# Designing an antibody Fv against an ASCH domain-containing protein

Our target is an ASCH domain-containing protein: MSKWLLKFASYKQKDDIFNMVKSGEKTIETRPYDPRKKRNYSIVKPGDILIFYSLDSKKRIEKIATFIHIYNSVEEMVRTEPVDNIFPGIKTPENLLKVYEEVKKKWGKSYANKLEKYGIVAIGFR

Our starting Fv, with heavy (H:) and light (L:) chains each numbered sequentially, is: VH: QVQLQQPGADLVRPGVSVKLSCKASGYTNTRATYNWVKQRPGQGLEWIGMIFSQHGKTRLSQKFKDKATLTVDKSSSTAYMQLSSPTSEDSAVYYCARHDGPTKDKVYWGQGTLVTVSA VL: DIVLTQSPASLTVSLGQRATISCRASKSVYYSDKKYLEWYQQKPGQPPKLLIYRASKLESGIPARFSGSGSRTDFTLTINPVEADDVATYYCQQTLLTPFTFGGGTKLEIK

Co-folded model of the target and the binder:
């Protein structure tokens, strides 16, 4: 059983994403797929321990991975996964697509290029 | 290269569920999706739904949510669509189409299965 | 659901002429610099054949006389020059959001 550190920066307000995990409303985390690295998020297995770490408050929460789904694109993922489990309060795939366009700008070229070239990993947890 | 095999025809009695198959030749199913499309005689193309071969999640158009059930058998590389309670409105050609892996621009179509629901 | 409206429903052109087929989407099919609109050709008794993907990209093996263009909601398939082999029905399909709807089709005939 492996442990994985997942660091969270804020989206718009301090600890906003971290608090979504803490409240139990967010049950799916996503990361760019990078198949060129030996240790990447696609090798996470159900039962692995996810350590969510806030870059803002330095707090952490442990969760247990329940599934790993690899998608060719953000578009494919938002059509398939329950969007409010990825981003609580977002009710439509169209609105989640907008969030990812903002995130691509905020997190820069490396993040955006991996999504475009390789896709995205959805990690379910409880 | 992926090829999709569908039975050419199936004669179905009203109310008796039918399960259509779509067998992929070759092993390429890590992130593939299977789409199902209906075409009534002389009519246009109608998207029914899709299924992911990796994890079996589905998306169905609202019209078909109570009509079609999609499954996949990864060991045989075969996708299935079951039509429940067939009526004459279900008489059509049913195509499967497979979108392959990371390229996203590769699509393979089966020849279609002609389903005839007897009057 | 994104509704695709094709026009015209049928089109008759002379051999060697230009055929233009329109597809209008009820919502934008544009995301991340891509237009999620495909064009298919279908002849009787055959499955659909992909011609154009992402609105304007020519599929491998398709003649260059087929081309596609469009904005976020308004798309055009152009066949120039029309040849005898082009007698078929043409469909647009959007693939951004499920259900992946098709247009109603355009039947091309040669006079």

Every structure and binding outcome here comes from a predictive model, not from measurement.

## Trial 1

We begin with L:p.Ser32Asn + L:p.Leu97Asp, in CDR-L1 and CDR-L3. The starting Fv has no reliable placement on the target, so neither old residue has assignable contacts.

Predicted binding is weaker, and the start remains the current lead. The variant cannot be placed either, so contacts offer no explanation.

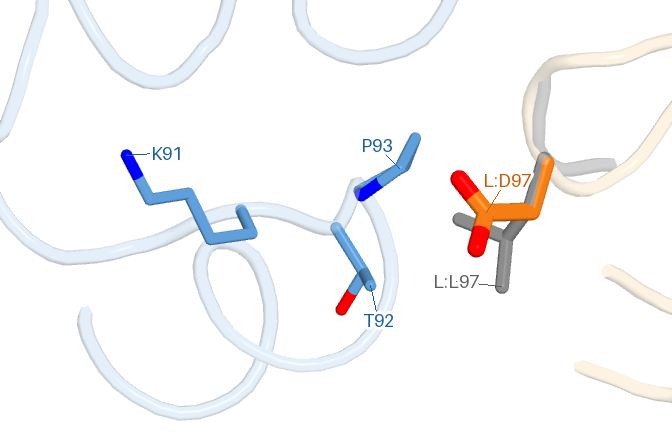
L:p.Leu97Asp near target Lys91, Thr92 and Pro93, with the old binder overlaid on the new pose (old side chain gray, new orange, target blue). The close-ups each come from a single predicted structure, whose polar contacts are dashed; the text counts only contacts that most of the models share.

## Trial 2

Next come H:p.Gly56His + H:p.Lys57Pro + H:p.His99Tyr, the first two in CDR-H2 and the third in CDR-H3. Again, we have no prior contacts to consult.

The result is a predicted gain, and all three enter the current lead. H:His56 rests against target His69 and Tyr71 and hydrogen-bonds to the Ile70 backbone. H:Pro57 meets target His69, Thr80 and Glu81, while H:Tyr99 finds no consistent partner. Histidine may anchor the loop to the target strand while proline stiffens it, but we cannot divide the credit.

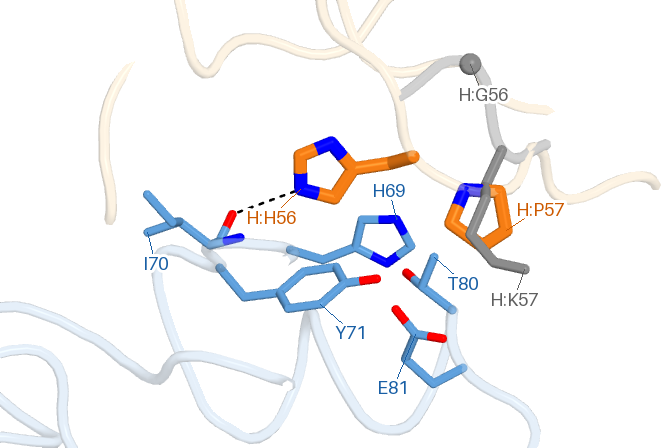
H:p.Gly56His + H:p.Lys57Pro beside target His69, Ile70, Tyr71, Thr80 and Glu81.

## Trial 3

Now consider H:p.Thr33Glu + H:p.Phe52Ile + H:p.Thr58Lys. H:Thr33 in CDR-H1 grazes target Glu76. In CDR-H2, H:Phe52 lies against target Tyr71, Glu76 and Thr80, and H:Thr58 has no stable contact.

Predicted affinity is lower, so the current lead stays. The placement becomes uncertain, perhaps because glutamate repels target Glu76 or isoleucine cannot replace a broad aromatic face.

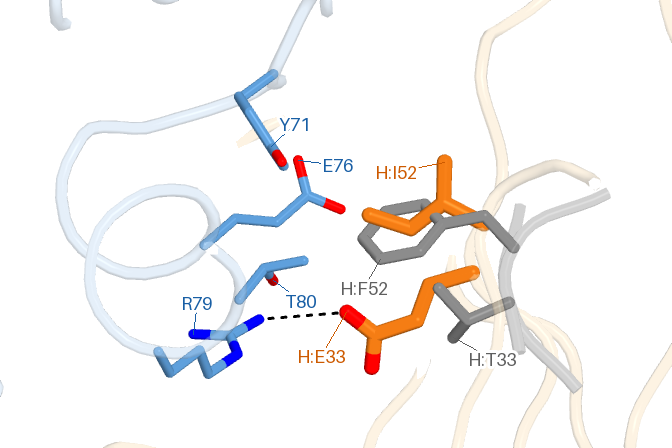
H:p.Thr33Glu + H:p.Phe52Ile with target Tyr71, Glu76, Arg79 and Thr80.

## Trial 4

This trial combines H:p.His56Asn + L:p.Lys27Arg + L:p.Tyr36Lys. H:His56 holds the target strand from His69 to Tyr71. In CDR-L1, L:Lys27 brushes target Glu94, and L:Tyr36 packs against and hydrogen-bonds to target Glu75.

We see a large predicted loss and keep nothing. No dependable pose remains. Lysine could in principle pair with glutamate, but it may be a poor substitute for tyrosine's rigid ring and hydroxyl.

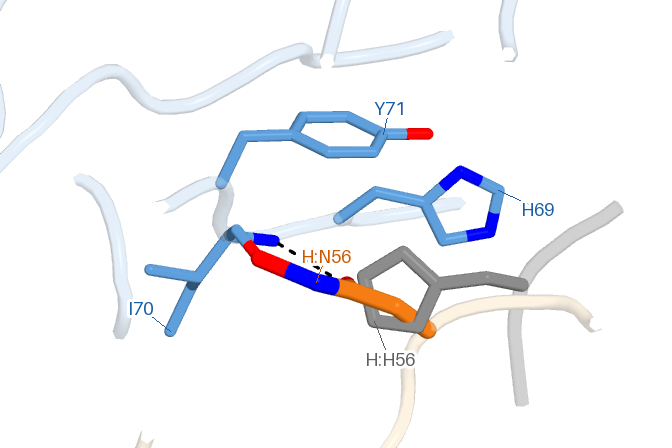
H:p.His56Asn beside target His69, Ile70 and Tyr71.

## Trial 5

Take H:p.Pro102Arg + L:p.Phe100Leu. H:Pro102 in CDR-H3 sits against target Asn72, and L:Phe100 in CDR-L3 against target Arg79.

Predicted binding is stronger, and both mutations carry forward. H:Arg102 packs against target Asn72 and Tyr118 and hydrogen-bonds to their backbones and that of Lys117. L:Leu100 only skims target Arg79, and H:Arg59 loses its packing there. Arginine's long reach to backbone carbonyls plausibly outweighs those losses, though neither mutation is tested alone.

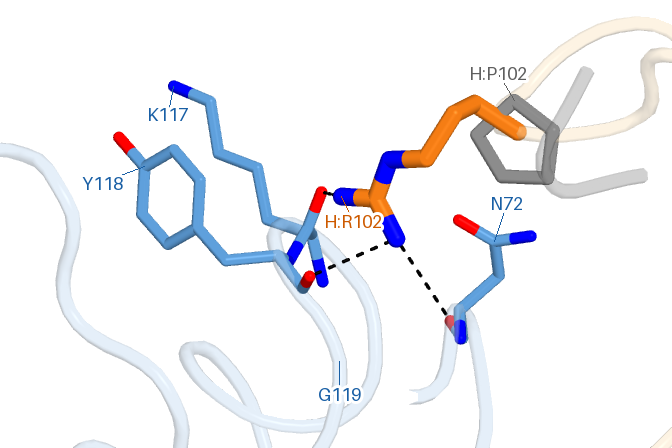
H:p.Pro102Arg with target Asn72, Lys117, Tyr118 and Gly119.

## Trial 6

We turn to CDR-L3 with L:p.Thr95Ser + L:p.Leu96Ile + L:p.Thr98Ile. The backbones of L:Thr95 and L:Leu96 hydrogen-bond to target Arg79, and the leucine also touches target Glu75. L:Thr98 lies against that arginine and bonds to its backbone.

Predicted affinity is much lower, leaving the current lead unchanged. The pose is unresolved. Losing the L:Thr98 hydroxyl, or reshaping the loop, may loosen the hold on target Arg79.

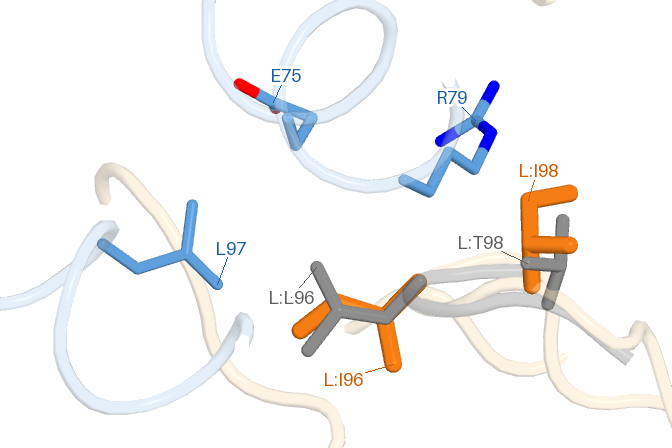
L:p.Leu96Ile + L:p.Thr98Ile, overlaid on the earlier pose, near target Glu75, Arg79 and Leu97.

## Trial 7

Here we have L:p.Tyr31Ser + L:p.Tyr36Arg, both in CDR-L1. L:Tyr31 spans target helix residues Glu75, Leu97 and Glu101, hydrogen-bonding to the last. L:Tyr36 engages target Glu75.

The predicted loss is large, and the pair is dropped. We have no trustworthy new contacts, but removing both rings probably costs packing that a positive charge cannot restore.

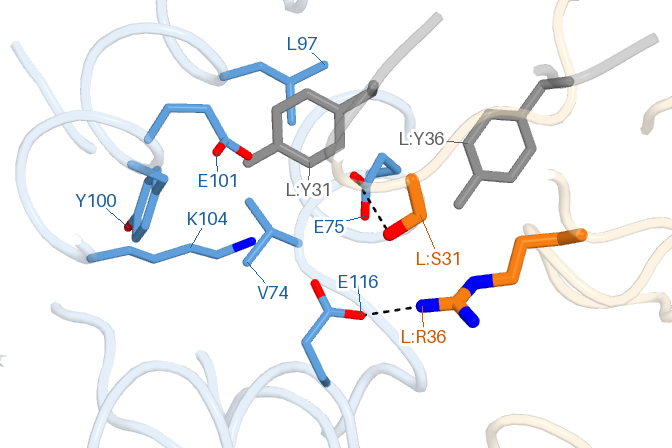
L:p.Tyr31Ser + L:p.Tyr36Arg near target Val74, Glu75, Leu97 and Glu101.

## Trial 8

What about H:p.Pro57Ala + L:p.Tyr31Phe + L:p.Thr95Asp? H:Pro57 touches target His69, Thr80 and Glu81. L:Tyr31 bonds to target Glu101, and the L:Thr95 backbone to target Arg79.

Predicted binding is far weaker, so the current lead stands. The variant has no settled pose. Phenylalanine's missing hydroxyl could matter, as could a more flexible CDR-H2 or the new charge in CDR-L3.

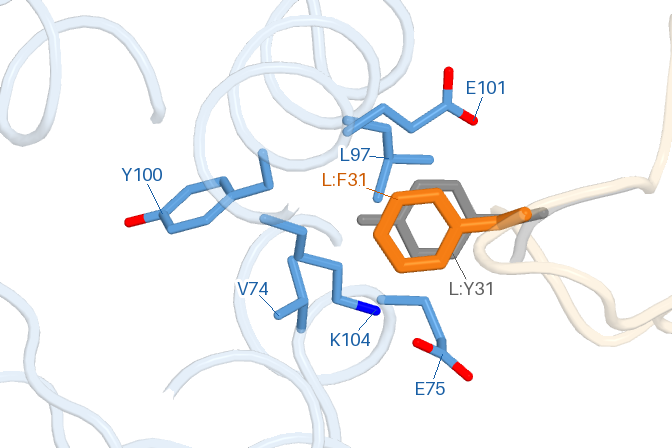
L:p.Tyr31Phe with target Glu75, Leu97, Tyr100 and Glu101.

## Trial 9

Next is H:p.Arg102Phe + L:p.Tyr31Glu + L:p.Thr95Pro. H:Arg102 bonds to the target backbone at Asn72, Lys117 and Tyr118, L:Tyr31 to target Glu101, and L:Thr95 to target Arg79.

These bring a large predicted loss and are discarded. Without a reliable pose, we can only infer why: the phenylalanine ring donates no hydrogen bonds, glutamate would face acidic neighbours, and proline may distort CDR-L3.

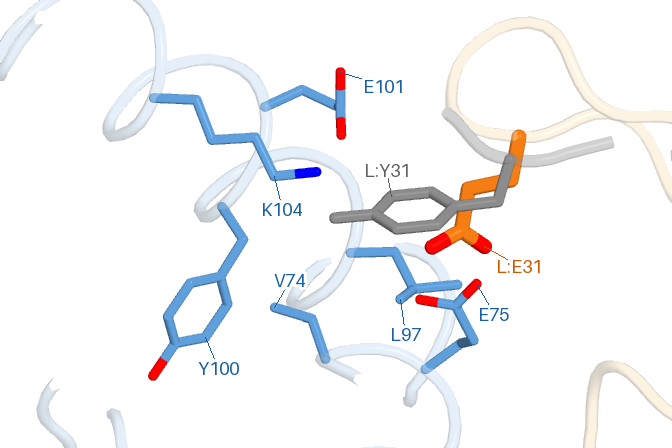
L:p.Tyr31Glu, overlaid on the earlier pose, near target Glu75, Leu97, Glu101 and Lys104.

## Trial 10

Consider H:p.Pro57Trp + L:p.Tyr31Trp + L:p.Thr98His. H:Pro57 sits by target His69, Thr80 and Glu81, L:Tyr31 by target Glu75, Leu97 and Glu101, and L:Thr98 by target Arg79.

Predicted affinity comes out far lower, and we retain the current lead. Placement is again uncertain. Each replacement is bulkier, so crowding is a reasonable guess.

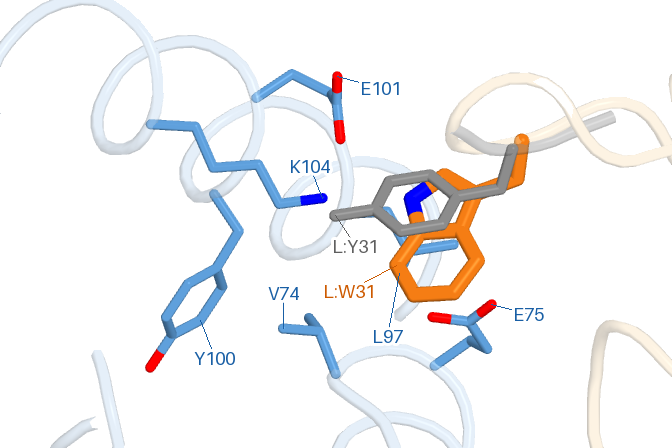
L:p.Tyr31Trp, overlaid on the earlier pose, near target Val74, Glu75, Leu97 and Glu101.

## Trial 11

Now we pair H:p.Phe52Gln + L:p.Tyr36Gln. The old heavy-chain ring covers target Tyr71, Glu76 and Thr80, and the light-chain ring meets target Glu75.

Much weaker predicted binding rules the pair out. No convincing pose emerges. Glutamine can hydrogen-bond but probably cannot reproduce aromatic packing, which fits the earlier substitutions at both positions.

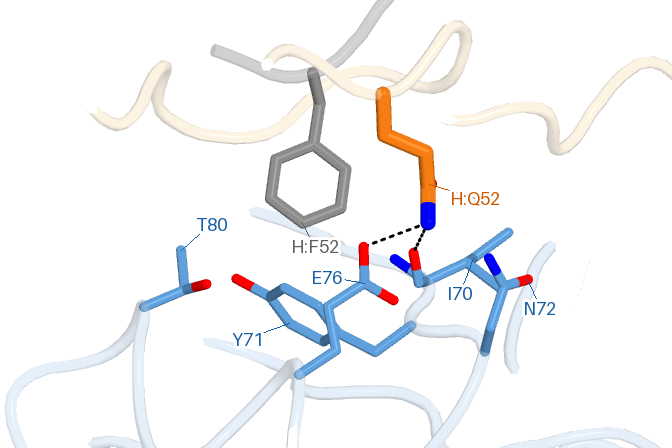
H:p.Phe52Gln beside target Tyr71, Glu76 and Thr80.

## Trial 12

This variant carries H:p.Thr33Ser + L:p.Tyr31Gln + L:p.Leu96Pro. H:Thr33 just reaches target Glu76. L:Tyr31 and L:Leu96 both touch target Glu75, and bond to target Glu101 and Arg79 respectively.

A large predicted loss follows, and nothing carries forward. The contacts are unresolved, though the missing ring and a proline-constrained CDR-L3 are both plausible causes.

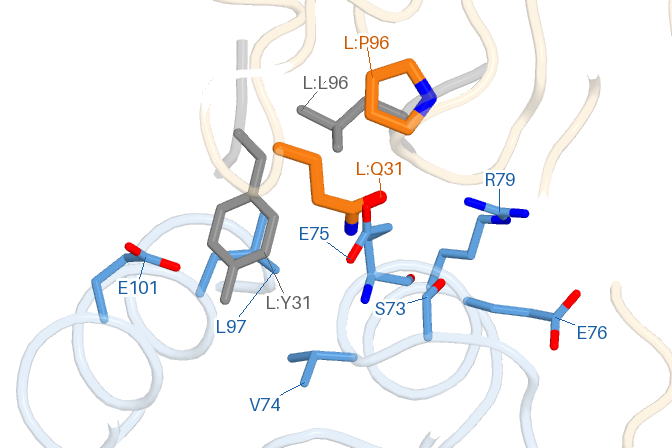
L:p.Tyr31Gln + L:p.Leu96Pro, overlaid on the earlier pose, near target Glu75, Arg79, Leu97 and Glu101.

## Trial 13

On the heavy chain, take H:p.His56Tyr + H:p.Arg102Met. Both old residues hydrogen-bond to target backbone, the histidine at Ile70 and the arginine at Asn72, Lys117 and Tyr118.

The current lead stays, because predicted affinity is much lower. The variant cannot be placed confidently. Methionine, like proline and phenylalanine, lacks arginine's side-chain donors, which may explain the result, although tyrosine could also fit poorly.

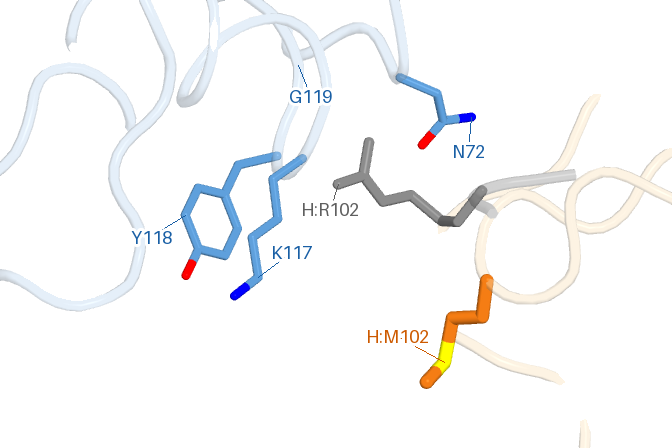
H:p.Arg102Met, overlaid on the earlier pose, near target Asn72, Lys117 and Tyr118.

## Trial 14

We move to H:p.Arg31Leu + L:p.Thr95Ser. H:Arg31 in CDR-H1 lies against target Tyr33 and Ile70, bonding to target Asn72 through both backbone and side chain. The L:Thr95 backbone bonds to target Arg79.

Predicted binding is far weaker, and both are set aside. No reliable pose survives. Leucine removes polar contacts, but L:p.Thr95Ser also appears in trial 6, so either could be responsible.

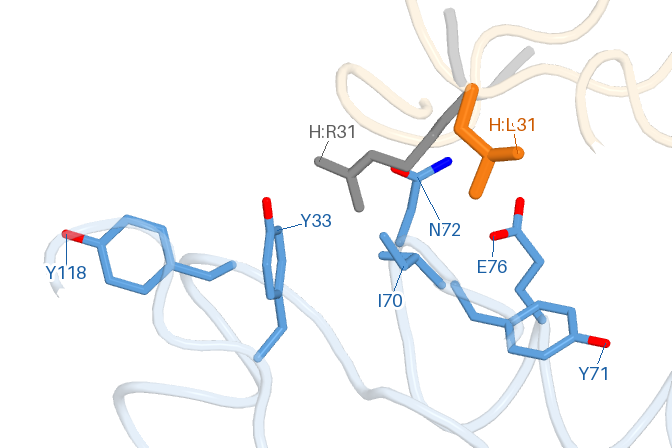
H:p.Arg31Leu, overlaid on the earlier pose, near target Tyr33, Ile70 and Asn72.

## Trial 15

Now take H:p.Gln54Leu + H:p.Thr58Lys + L:p.Asp33Gly, two in CDR-H2 and one in CDR-L1. None of the old residues touches the target consistently.

The predicted gain is large, and all three join the current lead. H:Leu54 grazes target Ile70, H:Lys58 brushes target Thr80, and L:Gly33 has no stable partner. Elsewhere, H:His55 now meets target His69, H:Pro57 reaches target Tyr71, and L:Leu97 packs against target Arg79, while H:His56 gives up its strand contacts.

The new residues' own contacts hardly explain the effect. The loops may settle differently, and a more positive Fv may suit this glutamate-rich surface. Notice that H:p.Thr58Lys also belongs to trial 3: a group's outcome is no verdict on each member.

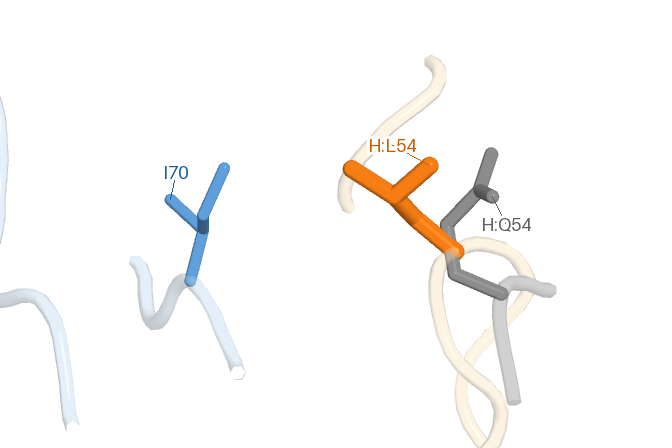
H:p.Gln54Leu beside target Ile70.

## What the predictions favor

The best design combines trials 2, 5 and 15, with a confidently modelled interface and far stronger predicted binding than the start: VH: QVQLQQPGADLVRPGVSVKLSCKASGYTNTRATYNWVKQRPGQGLEWIGMIFSLHHPKRLSQKFKDKATLTVDKSSSTAYMQLSSPTSEDSAVYYCARYDGRTKDKVYWGQGTLVTVSA VL: DIVLTQSPASLTVSLGQRATISCRASKSVYYSGKKYLEWYQQKPGQPPKLLIYRASKLESGIPARFSGSGSRTDFTLTINPVEADDVATYYCQQTLLTPLTFGGGTKLEIK

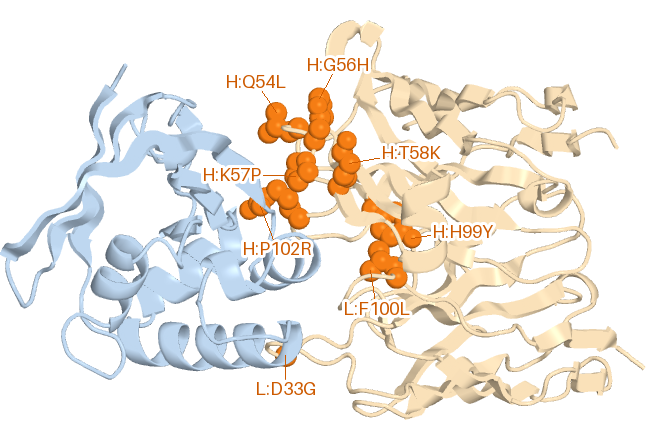
The whole final complex, with the target pale blue, the binder pale orange and side chains that differ from the start as orange spheres.

On the heavy chain, the predictions favor aromatic H:Phe52 and compact H:Pro57 against target Tyr71 and Thr80, with H:His55 beside target His69. They also favor long hydrogen-bond donors: H:Arg31 and H:Arg102 around target Asn72 and Tyr118, and H:Arg59 at the backbone of target Arg79 and Thr80.

On the light chain, they favor rings with hydroxyls, L:Tyr31 and L:Tyr36, facing target Glu101 and Glu75. Positive L:Lys27 and L:Lys34 pair with target Glu94 and Glu116, and small, polar L:Ser32 bonds to target Lys104. The stretch from L:Thr95 to L:Thr98 holds target Arg79 through packing and hydrogen bonds.

Since mutations always come in groups here, advice on any single position is an inference. Still, the predictions argue against removing those rings or the arginines at H:31 and H:102, placing acids beside target glutamates, or reshaping CDR-L3 around target Arg79. They favor keeping that core and varying the loosely engaged loop positions around it.